# Changing an antibody's interface with an MqsA family antitoxin

The target is a bacterial type II toxin-antitoxin system MqsA family antitoxin: MTCTTCKTGTYKSGTATVVLKKEDSTIIIKQVPAEICDQYGEYILSSGITKIVLEMADEAWRKGSEAEIRWFAA

We start from this antibody Fv, numbered sequentially along each chain: VH: EVQLQQSGAELVRPGASVKLSCKASGYNFGSYDMHWVKQTPVHGLEWIGAIFLLVGNIVYNQKFKGKATLTADISSTTAYMELRSLTSEDSAVYFCISQSNPGIEDYWGQGTTLTVSS VL: DIVMTQSPSSLAVSAGEKVTLSCKSSQSLFHEYSKRNYLAWYQQKPGLSPTLLIYWASTRASGVPDRFTGSGSGTDFTLTITSVQAEDLAVYYCKQDLDDITFGGGTKLEIK

Predicted structure:
Amino acid sequence: MTCTTCKTGTYKSGTATVVLKKEDSTIIIKQVPAEICDQYGEYILSSGITKIVLEMADEAWRKGSEAEIRWFAA
Amino acid sequence: EVQLQQSGAELVRPGASVKLSCKASGYNFGSYDMHWVKQTPVHGLEWIGAIFLLVGNIVYNQKFKGKATLTADISSTTAYMELRSLTSEDSAVYFCISQSNPGIEDYWGQGTTLTVSS
Amino acid sequence: DIVMTQSPSSLAVSAGEKVTLSCKSSQSLFHEYSKRNYLAWYQQKPGLSPTLLIYWASTRASGVPDRFTGSGSGTDFTLTITSVQAEDLAVYYCKQDLDDITFGGGTKLEIK
Repeated sequence: MTCTTCKTGTYKSGTATVVLKKEDSTIIIKQVPAEICDQYGEYILSSGITKIVLEMADEAWRKGSEAEIRWFAA
Repeated sequence: EVQLQQSGAELVRPGASVKLSCKASGYNFGSYDMHWVKQTPVHGLEWIGAIFLLVGNIVYNQKFKGKATLTADISSTTAYMELRSLTSEDSAVYFCISQSNPGIEDYWGQGTTLTVSS
Repeated sequence: DIVMTQSPSSLAVSAGEKVTLSCKSSQSLFHEYSKRNYLAWYQQKPGLSPTLLIYWASTRASGVPDRFTGSGSGTDFTLTITSVQAEDLAVYYCKQDLDDITFGGGTKLEIK
């Protein structure tokens, strides 16, 4: 699939680090399954993976985390 | 109170395009997901795609790629869906759906009836 | 695409009766990381938009009466309505969102 950002790369299966910010809180989720552009490393997430990432971030925000690093599979 | 107000019914000719709107209020628009669904008697409920505003991600159902384009304007808290190259197959009720997190609740707009007729 | 199959397609019951609606998916809706089943139930009353009843297979959405209970896991899911009320006249849909969202064909519930 041709990269929509750079228009010259192709997406390949891989993992990405997703950074989510809300107010003063930053949640970093590592090794998220993604499609990665092979030119500049831009990523896209499927709808299912995006939902899980948002659930993980919400769980951390509900606990009051100001900064947290989590692994997607952990 | 969460509210999604969709634009009014549309009667359009085949081959035209239409842009449907969904005005949101009562929540932080930029933090929630906006989905679009088509309802017809023949196919029931079909998911068209979503904008995941907090992540900045847009995902389309393969069936609707090239048919639908999803956009959003955060400053006016309005989501849009453009449908192009309309045929009678596009006649349906279209819903926008805001999905909140936490508590995974969703809120449906009232629906927009699109009629494509020559 | 994950195919969602609902049964029965319709039924009519008397008020106060218990009903059980079935939803089956073509593949497991369980995600091993989140430990959740990504199955939801919706109610659509005549002339109205659908409303969420149940998410994650068994979690009741806010404001949904206790008579609505979701159960099941993997590929087999059930919505149970204990003591059906007249206002429960609706079409009930299941939905998966483990992957690209798909809906079941719906079950029409009528009250005799």

Every structure and binding effect here is computed rather than measured, so any of them may be mistaken.

1. We begin with H:Gln99→Asp, where H: and L: mark the antibody's heavy and light chains and target residues go unprefixed. The glutamine, in CDR-H3, hydrogen-bonds to Lys51. The change is predicted to be tolerated without gain, so the starting design remains our best so far, the incumbent. Aspartate forms a salt bridge with Lys51, but H:Asn101 loses its hydrogen bond to the Leu54 backbone, perhaps cancelling the benefit.

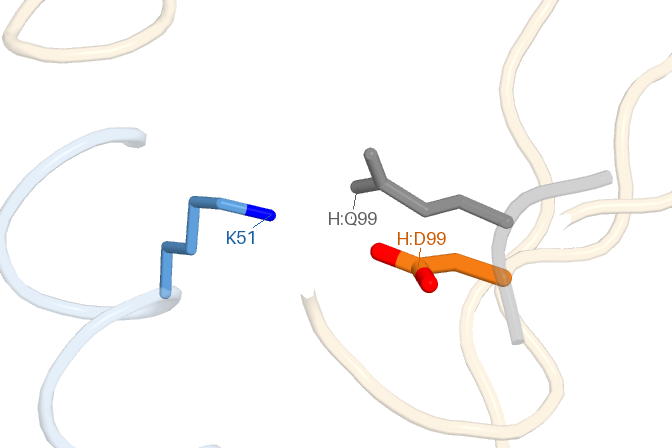
H:Gln99→Asp beside Lys51, with the old side chain gray, the new one orange and the target blue. The close-ups each come from a single predicted structure, whose polar contacts are dashed; the text follows the consensus of the predictions, so the two can differ.

2. Next comes H:Pro102→Asn, at a proline resting against Asp58. Predicted binding hardly moves. Asparagine keeps that contact and adds a hydrogen bond to Asp58, while H:Asn101 again lets go of the Leu54 backbone, which suggests an even trade.

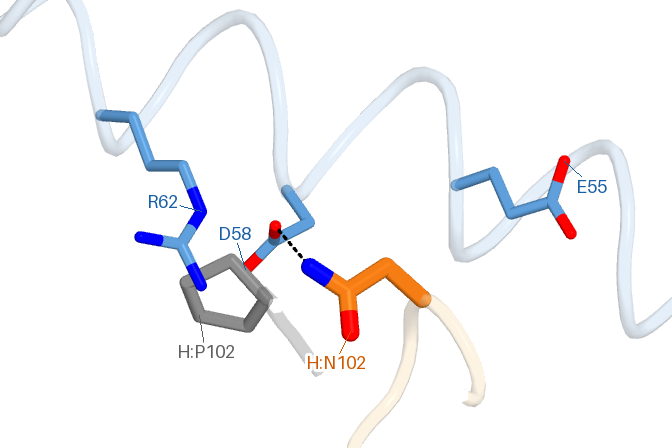
H:Pro102→Asn near Glu55, Asp58 and Arg62, with the old binder laid onto the new pose.

3. Now consider L:Tyr33→His + L:Asp99→Tyr. The CDR-L1 tyrosine lies against Ile52, Met56, Phe72, Ala73 and Ala74 and hydrogen-bonds to Arg70; the aspartate only grazes Ser47. The pair is predicted to be neutral. Histidine holds just Ala73, bonding to its backbone, while the backbone of L:Tyr99 bonds to Ser47. These hydrogen bonds may offset the lost packing.

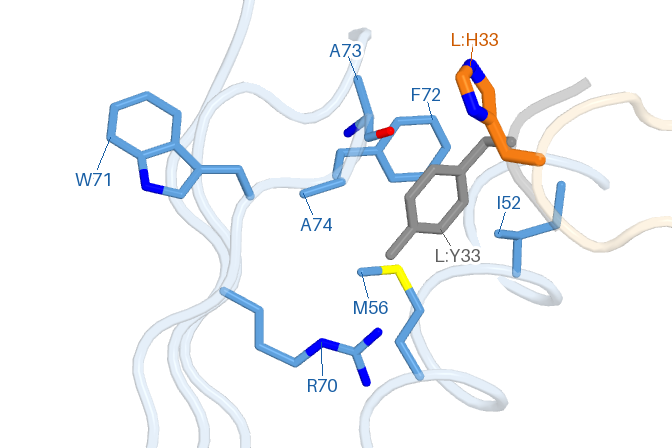
L:Tyr33→His with Ile52, Met56 and the stretch from Arg70 to Ala74.

4. H:Phe52→Ile + H:Gln99→Thr replaces a CDR-H2 ring lying on Ser47 and Thr50, along with the glutamine that bonds to Lys51. This mutant is predicted to weaken binding. It yields no reliable pose, so we cannot read its contacts. Isoleucine may cover the helix less well than a flat ring, but neither change is isolated.

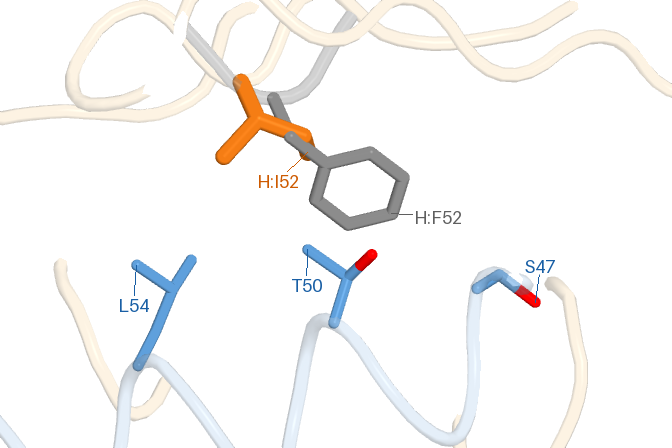
H:Phe52→Ile with Ser47, Thr50 and Leu54.

5. With L:Tyr33→Gln we return to the tyrosine that spans Ile52, Met56 and the target's tail. The prediction is essentially unchanged. Glutamine merely brushes Ile52 and Met56, and H:Asn101 loses its bond to the Leu54 backbone. The contacts do not explain why this costs so little.

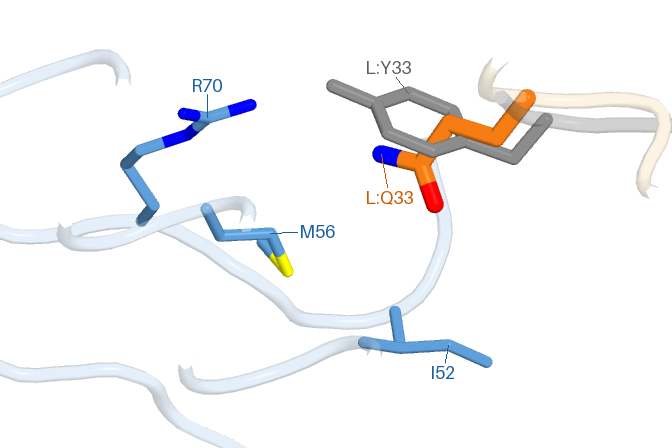
L:Tyr33→Gln near Ile52, Met56 and Arg70, with the old binder laid onto the new pose.

6. H:Asn57→Ile changes a CDR-H2 residue that hydrogen-bonds to Thr50 and the Leu45 backbone. It is predicted to be damaging. The antibody's placement becomes uncertain, plausibly because a hydrocarbon side chain can make neither bond.

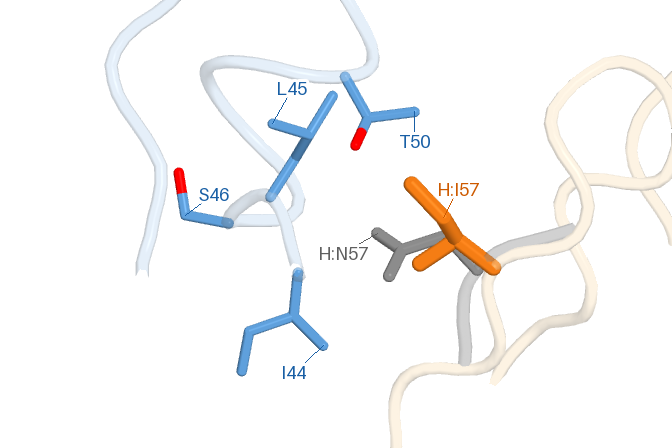
H:Asn57→Ile among Ile44, Leu45, Ser46 and Thr50.

7. Take H:Val55→Ile + H:Gln99→Thr + L:His31→Val. The valine touches Leu20, Thr50 and Leu54, the glutamine bonds to Lys51, and the histidine leans on Ile52. Together they are predicted to be tolerated, and the incumbent stays. H:Ile55 keeps only Leu20, the other two lose steady contact, and both H:Leu54 and H:Asn101 give up interactions with the target's Leu54. Why these losses carry no clear penalty is not evident.

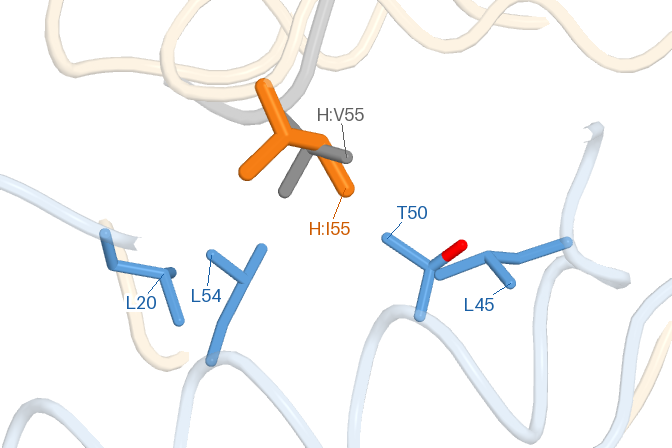
H:Val55→Ile with Leu20, Leu45, Thr50 and Leu54.

8. In H:Gln99→Thr + L:Glu32→Ser, we exchange the partner of Lys51 and a glutamate with no lasting target contact. This mutant is predicted to be advantageous and becomes the incumbent. Neither new residue steadily touches the target, so contacts offer no explanation. Removing a negative charge from the loop facing Glu55 might help, but we cannot credit either change alone.

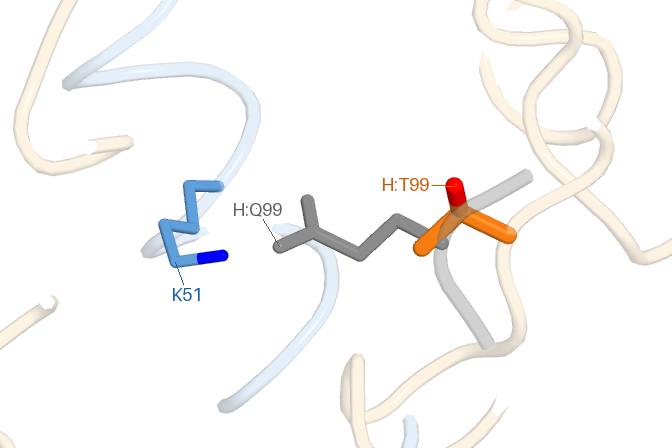
H:Gln99→Thr beside Lys51.

9. On that background comes H:Leu54→Phe + H:Asn101→Leu. The leucine nestles against the target's Leu54 and Trp61, and the asparagine also touches Leu54. Binding is predicted to weaken sharply, and no dependable pose emerges. Phenylalanine may be too bulky for this hydrophobic patch, though the other change could share the blame.

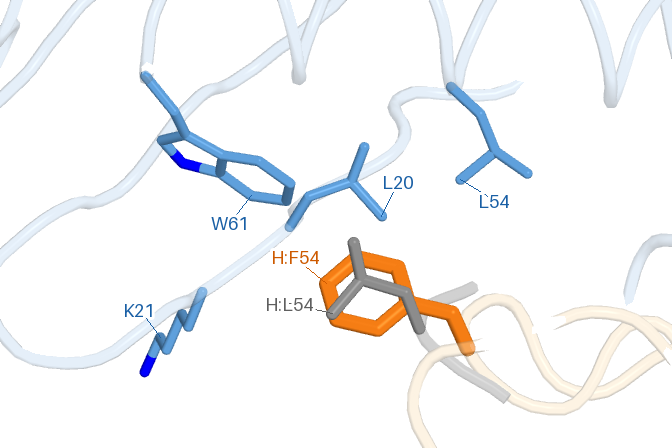
H:Leu54→Phe with Leu20, Lys21, Leu54 and Trp61.

10. H:Ser31→Asp alters a CDR-H1 serine that only just reaches Lys22. The change is predicted to strengthen binding, and we carry it forward. Aspartate settles against Lys22, and elsewhere L:Arg36 regains a salt bridge with Glu55 seen in the starting design. Charge attraction is a likely contributor, although no salt bridge to Lys22 appears.

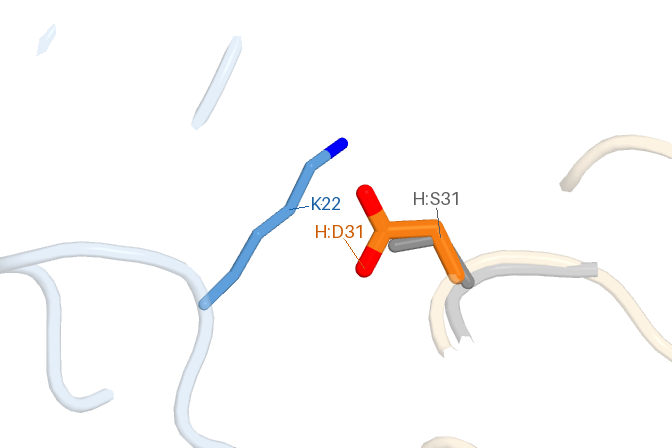
H:Ser31→Asp beside Lys22.

11. Here is H:Asn101→Leu by itself, at the asparagine touching Leu54. The predicted effect is damaging. Leucine keeps the same contact, but L:Tyr33 loses Ala73 and the bridge from L:Arg36 to Glu55 breaks. The cost may therefore come from a shift on the light-chain side.

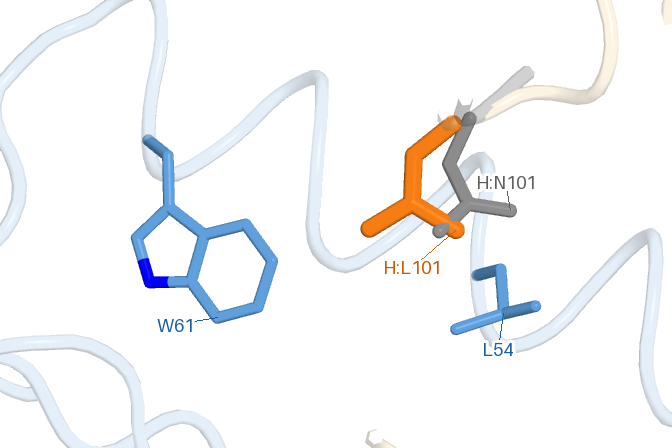
H:Asn101→Leu with Leu54 and Trp61.

12. H:Leu54→Met + H:Val55→Met changes neighbours that both touch the target's Leu54, the first also meeting Trp61. This mutant is predicted to be severely damaging. The methionines retain those contacts and add Leu20, while H:Phe52 and L:Asp100 gain contacts with Ser47. However, H:Asn57 loses its bond to the Leu45 backbone and L:Arg36 its salt bridge. Longer, flexible side chains may unsettle these polar interactions.

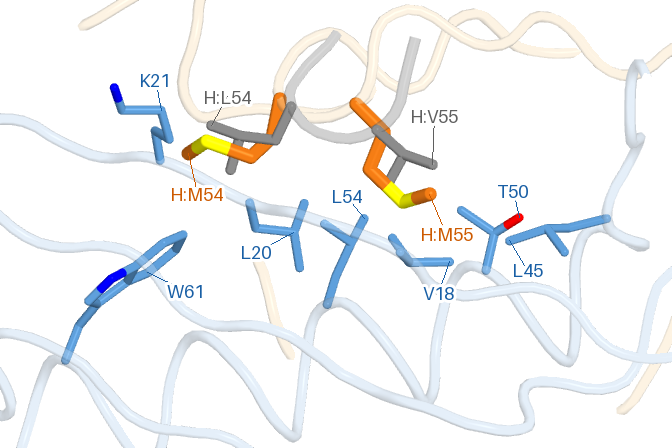
H:Leu54→Met + H:Val55→Met among target residues including Leu20, Leu45, Leu54 and Trp61.

13. We turn to H:Asn57→Gln + H:Asn101→Leu + H:Ile104→Thr. The first residue bonds to Thr50 and the Leu45 backbone, the second touches Leu54, and the third has no stable contact. The combination is predicted to be advantageous and takes over as incumbent. H:Gln57 bonds to the backbones of Tyr43 and Leu45 and lies along Ile44 and Leu45. H:Leu101 adds Asp58, although the L:Arg36 salt bridge goes. Glutamine's longer reach plausibly suits this strand, but its contribution is not isolated.

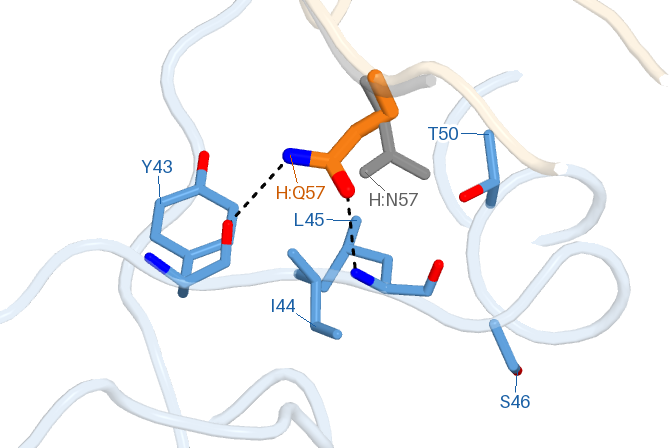
H:Asn57→Gln with Tyr43, Ile44, Leu45, Ser46 and Thr50.

14. H:Leu101→Asn reverts the leucine now touching Leu54 and Asp58. It is predicted to make little difference, so leucine stays. Asparagine keeps only Leu54, while H:Pro102 picks up Asp58 and H:Phe52 picks up Ser47. The preceding gain thus probably comes from H:Gln57, H:Thr104 or both, and leucine's effect seems to depend on its surroundings.

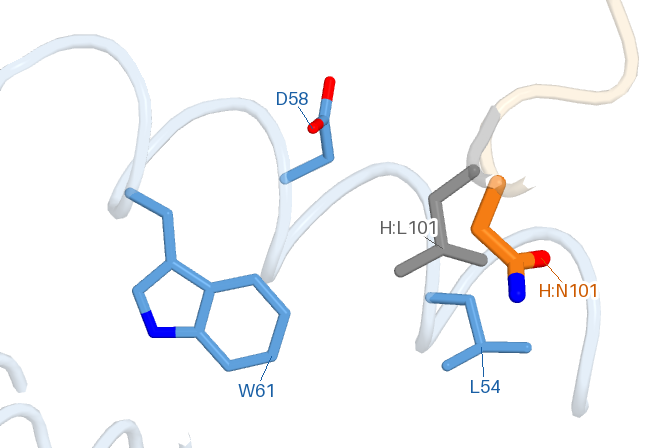
H:Leu101→Asn with Leu54, Asp58 and Trp61.

15. Now take H:Asp31→Trp + H:Leu54→Ile + H:Gln57→Leu. The aspartate touches Lys22, the leucine meets Leu54 and Trp61, and the glutamine bonds to the Tyr43 and Leu45 backbones. We see a large predicted weakening. Tryptophan covers Lys22 and Glu23, but isoleucine keeps only Trp61, H:Leu57 merely rests on Leu45, and H:Val55 loses Leu54. Lost backbone bonds and thinner hydrophobic packing are both plausible causes.

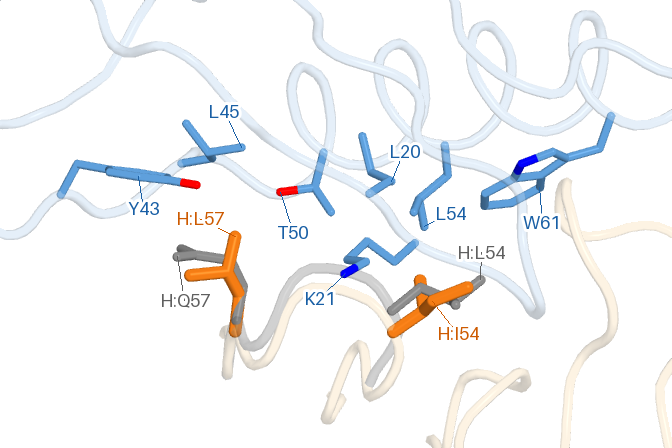
H:Leu54→Ile + H:Gln57→Leu among target residues including Tyr43, Leu45, Leu54 and Trp61.

The best design overall is mutant 13: VH: EVQLQQSGAELVRPGASVKLSCKASGYNFGDYDMHWVKQTPVHGLEWIGAIFLLVGQIVYNQKFKGKATLTADISSTTAYMELRSLTSEDSAVYFCISTSLPGTEDYWGQGTTLTVSS VL: DIVMTQSPSSLAVSAGEKVTLSCKSSQSLFHSYSKRNYLAWYQQKPGLSPTLLIYWASTRASGVPDRFTGSGSGTDFTLTITSVQAEDLAVYYCKQDLDDITFGGGTKLEIK

It carries H:Ser31→Asp + H:Asn57→Gln + H:Gln99→Thr + H:Asn101→Leu + H:Ile104→Thr + L:Glu32→Ser. It is predicted to bind far better than the start, with moderate confidence in the modelled interface.

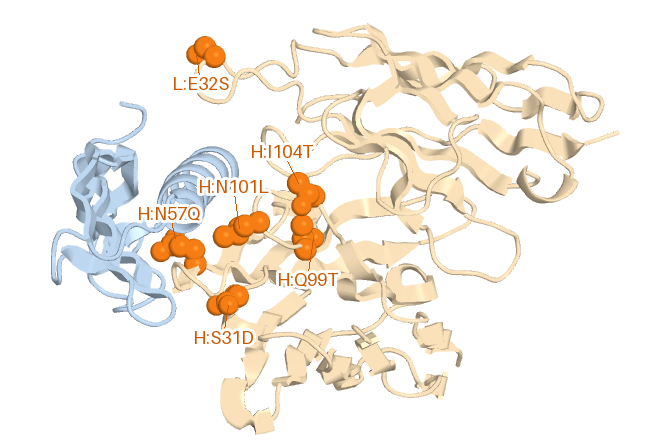
The final complex, with the target pale blue, the binder pale orange and the side chains that differ from the start as orange spheres.

So what does this target want? In CDR-H2, the predictions favor an amide at H:57 that can bond to the backbone around Leu45, with glutamine in the best design. Beside it they favor aromatic H:Phe52 and the modestly sized hydrophobic H:Leu54 and H:Val55, together covering Leu20, Thr50, Leu54 and Trp61. They also favor aspartate at H:31, facing Lys22, and the small polar pair H:Thr99 and L:Ser32.

On the light chain, L:Asp97 pairs with Lys51, L:Tyr38 bonds to Glu55 and L:Asp100 bonds to Ser47, though no mutant tests them. L:Tyr33 makes broad contact yet appears replaceable.

The predictions argue against hydrophobic residues at H:57 and, on the evidence of combined changes, against removing the ring at H:52 or putting phenylalanine, methionine or isoleucine at H:54. Extra packing alone is no assurance of stronger predicted binding, especially when a backbone hydrogen bond is lost along the way.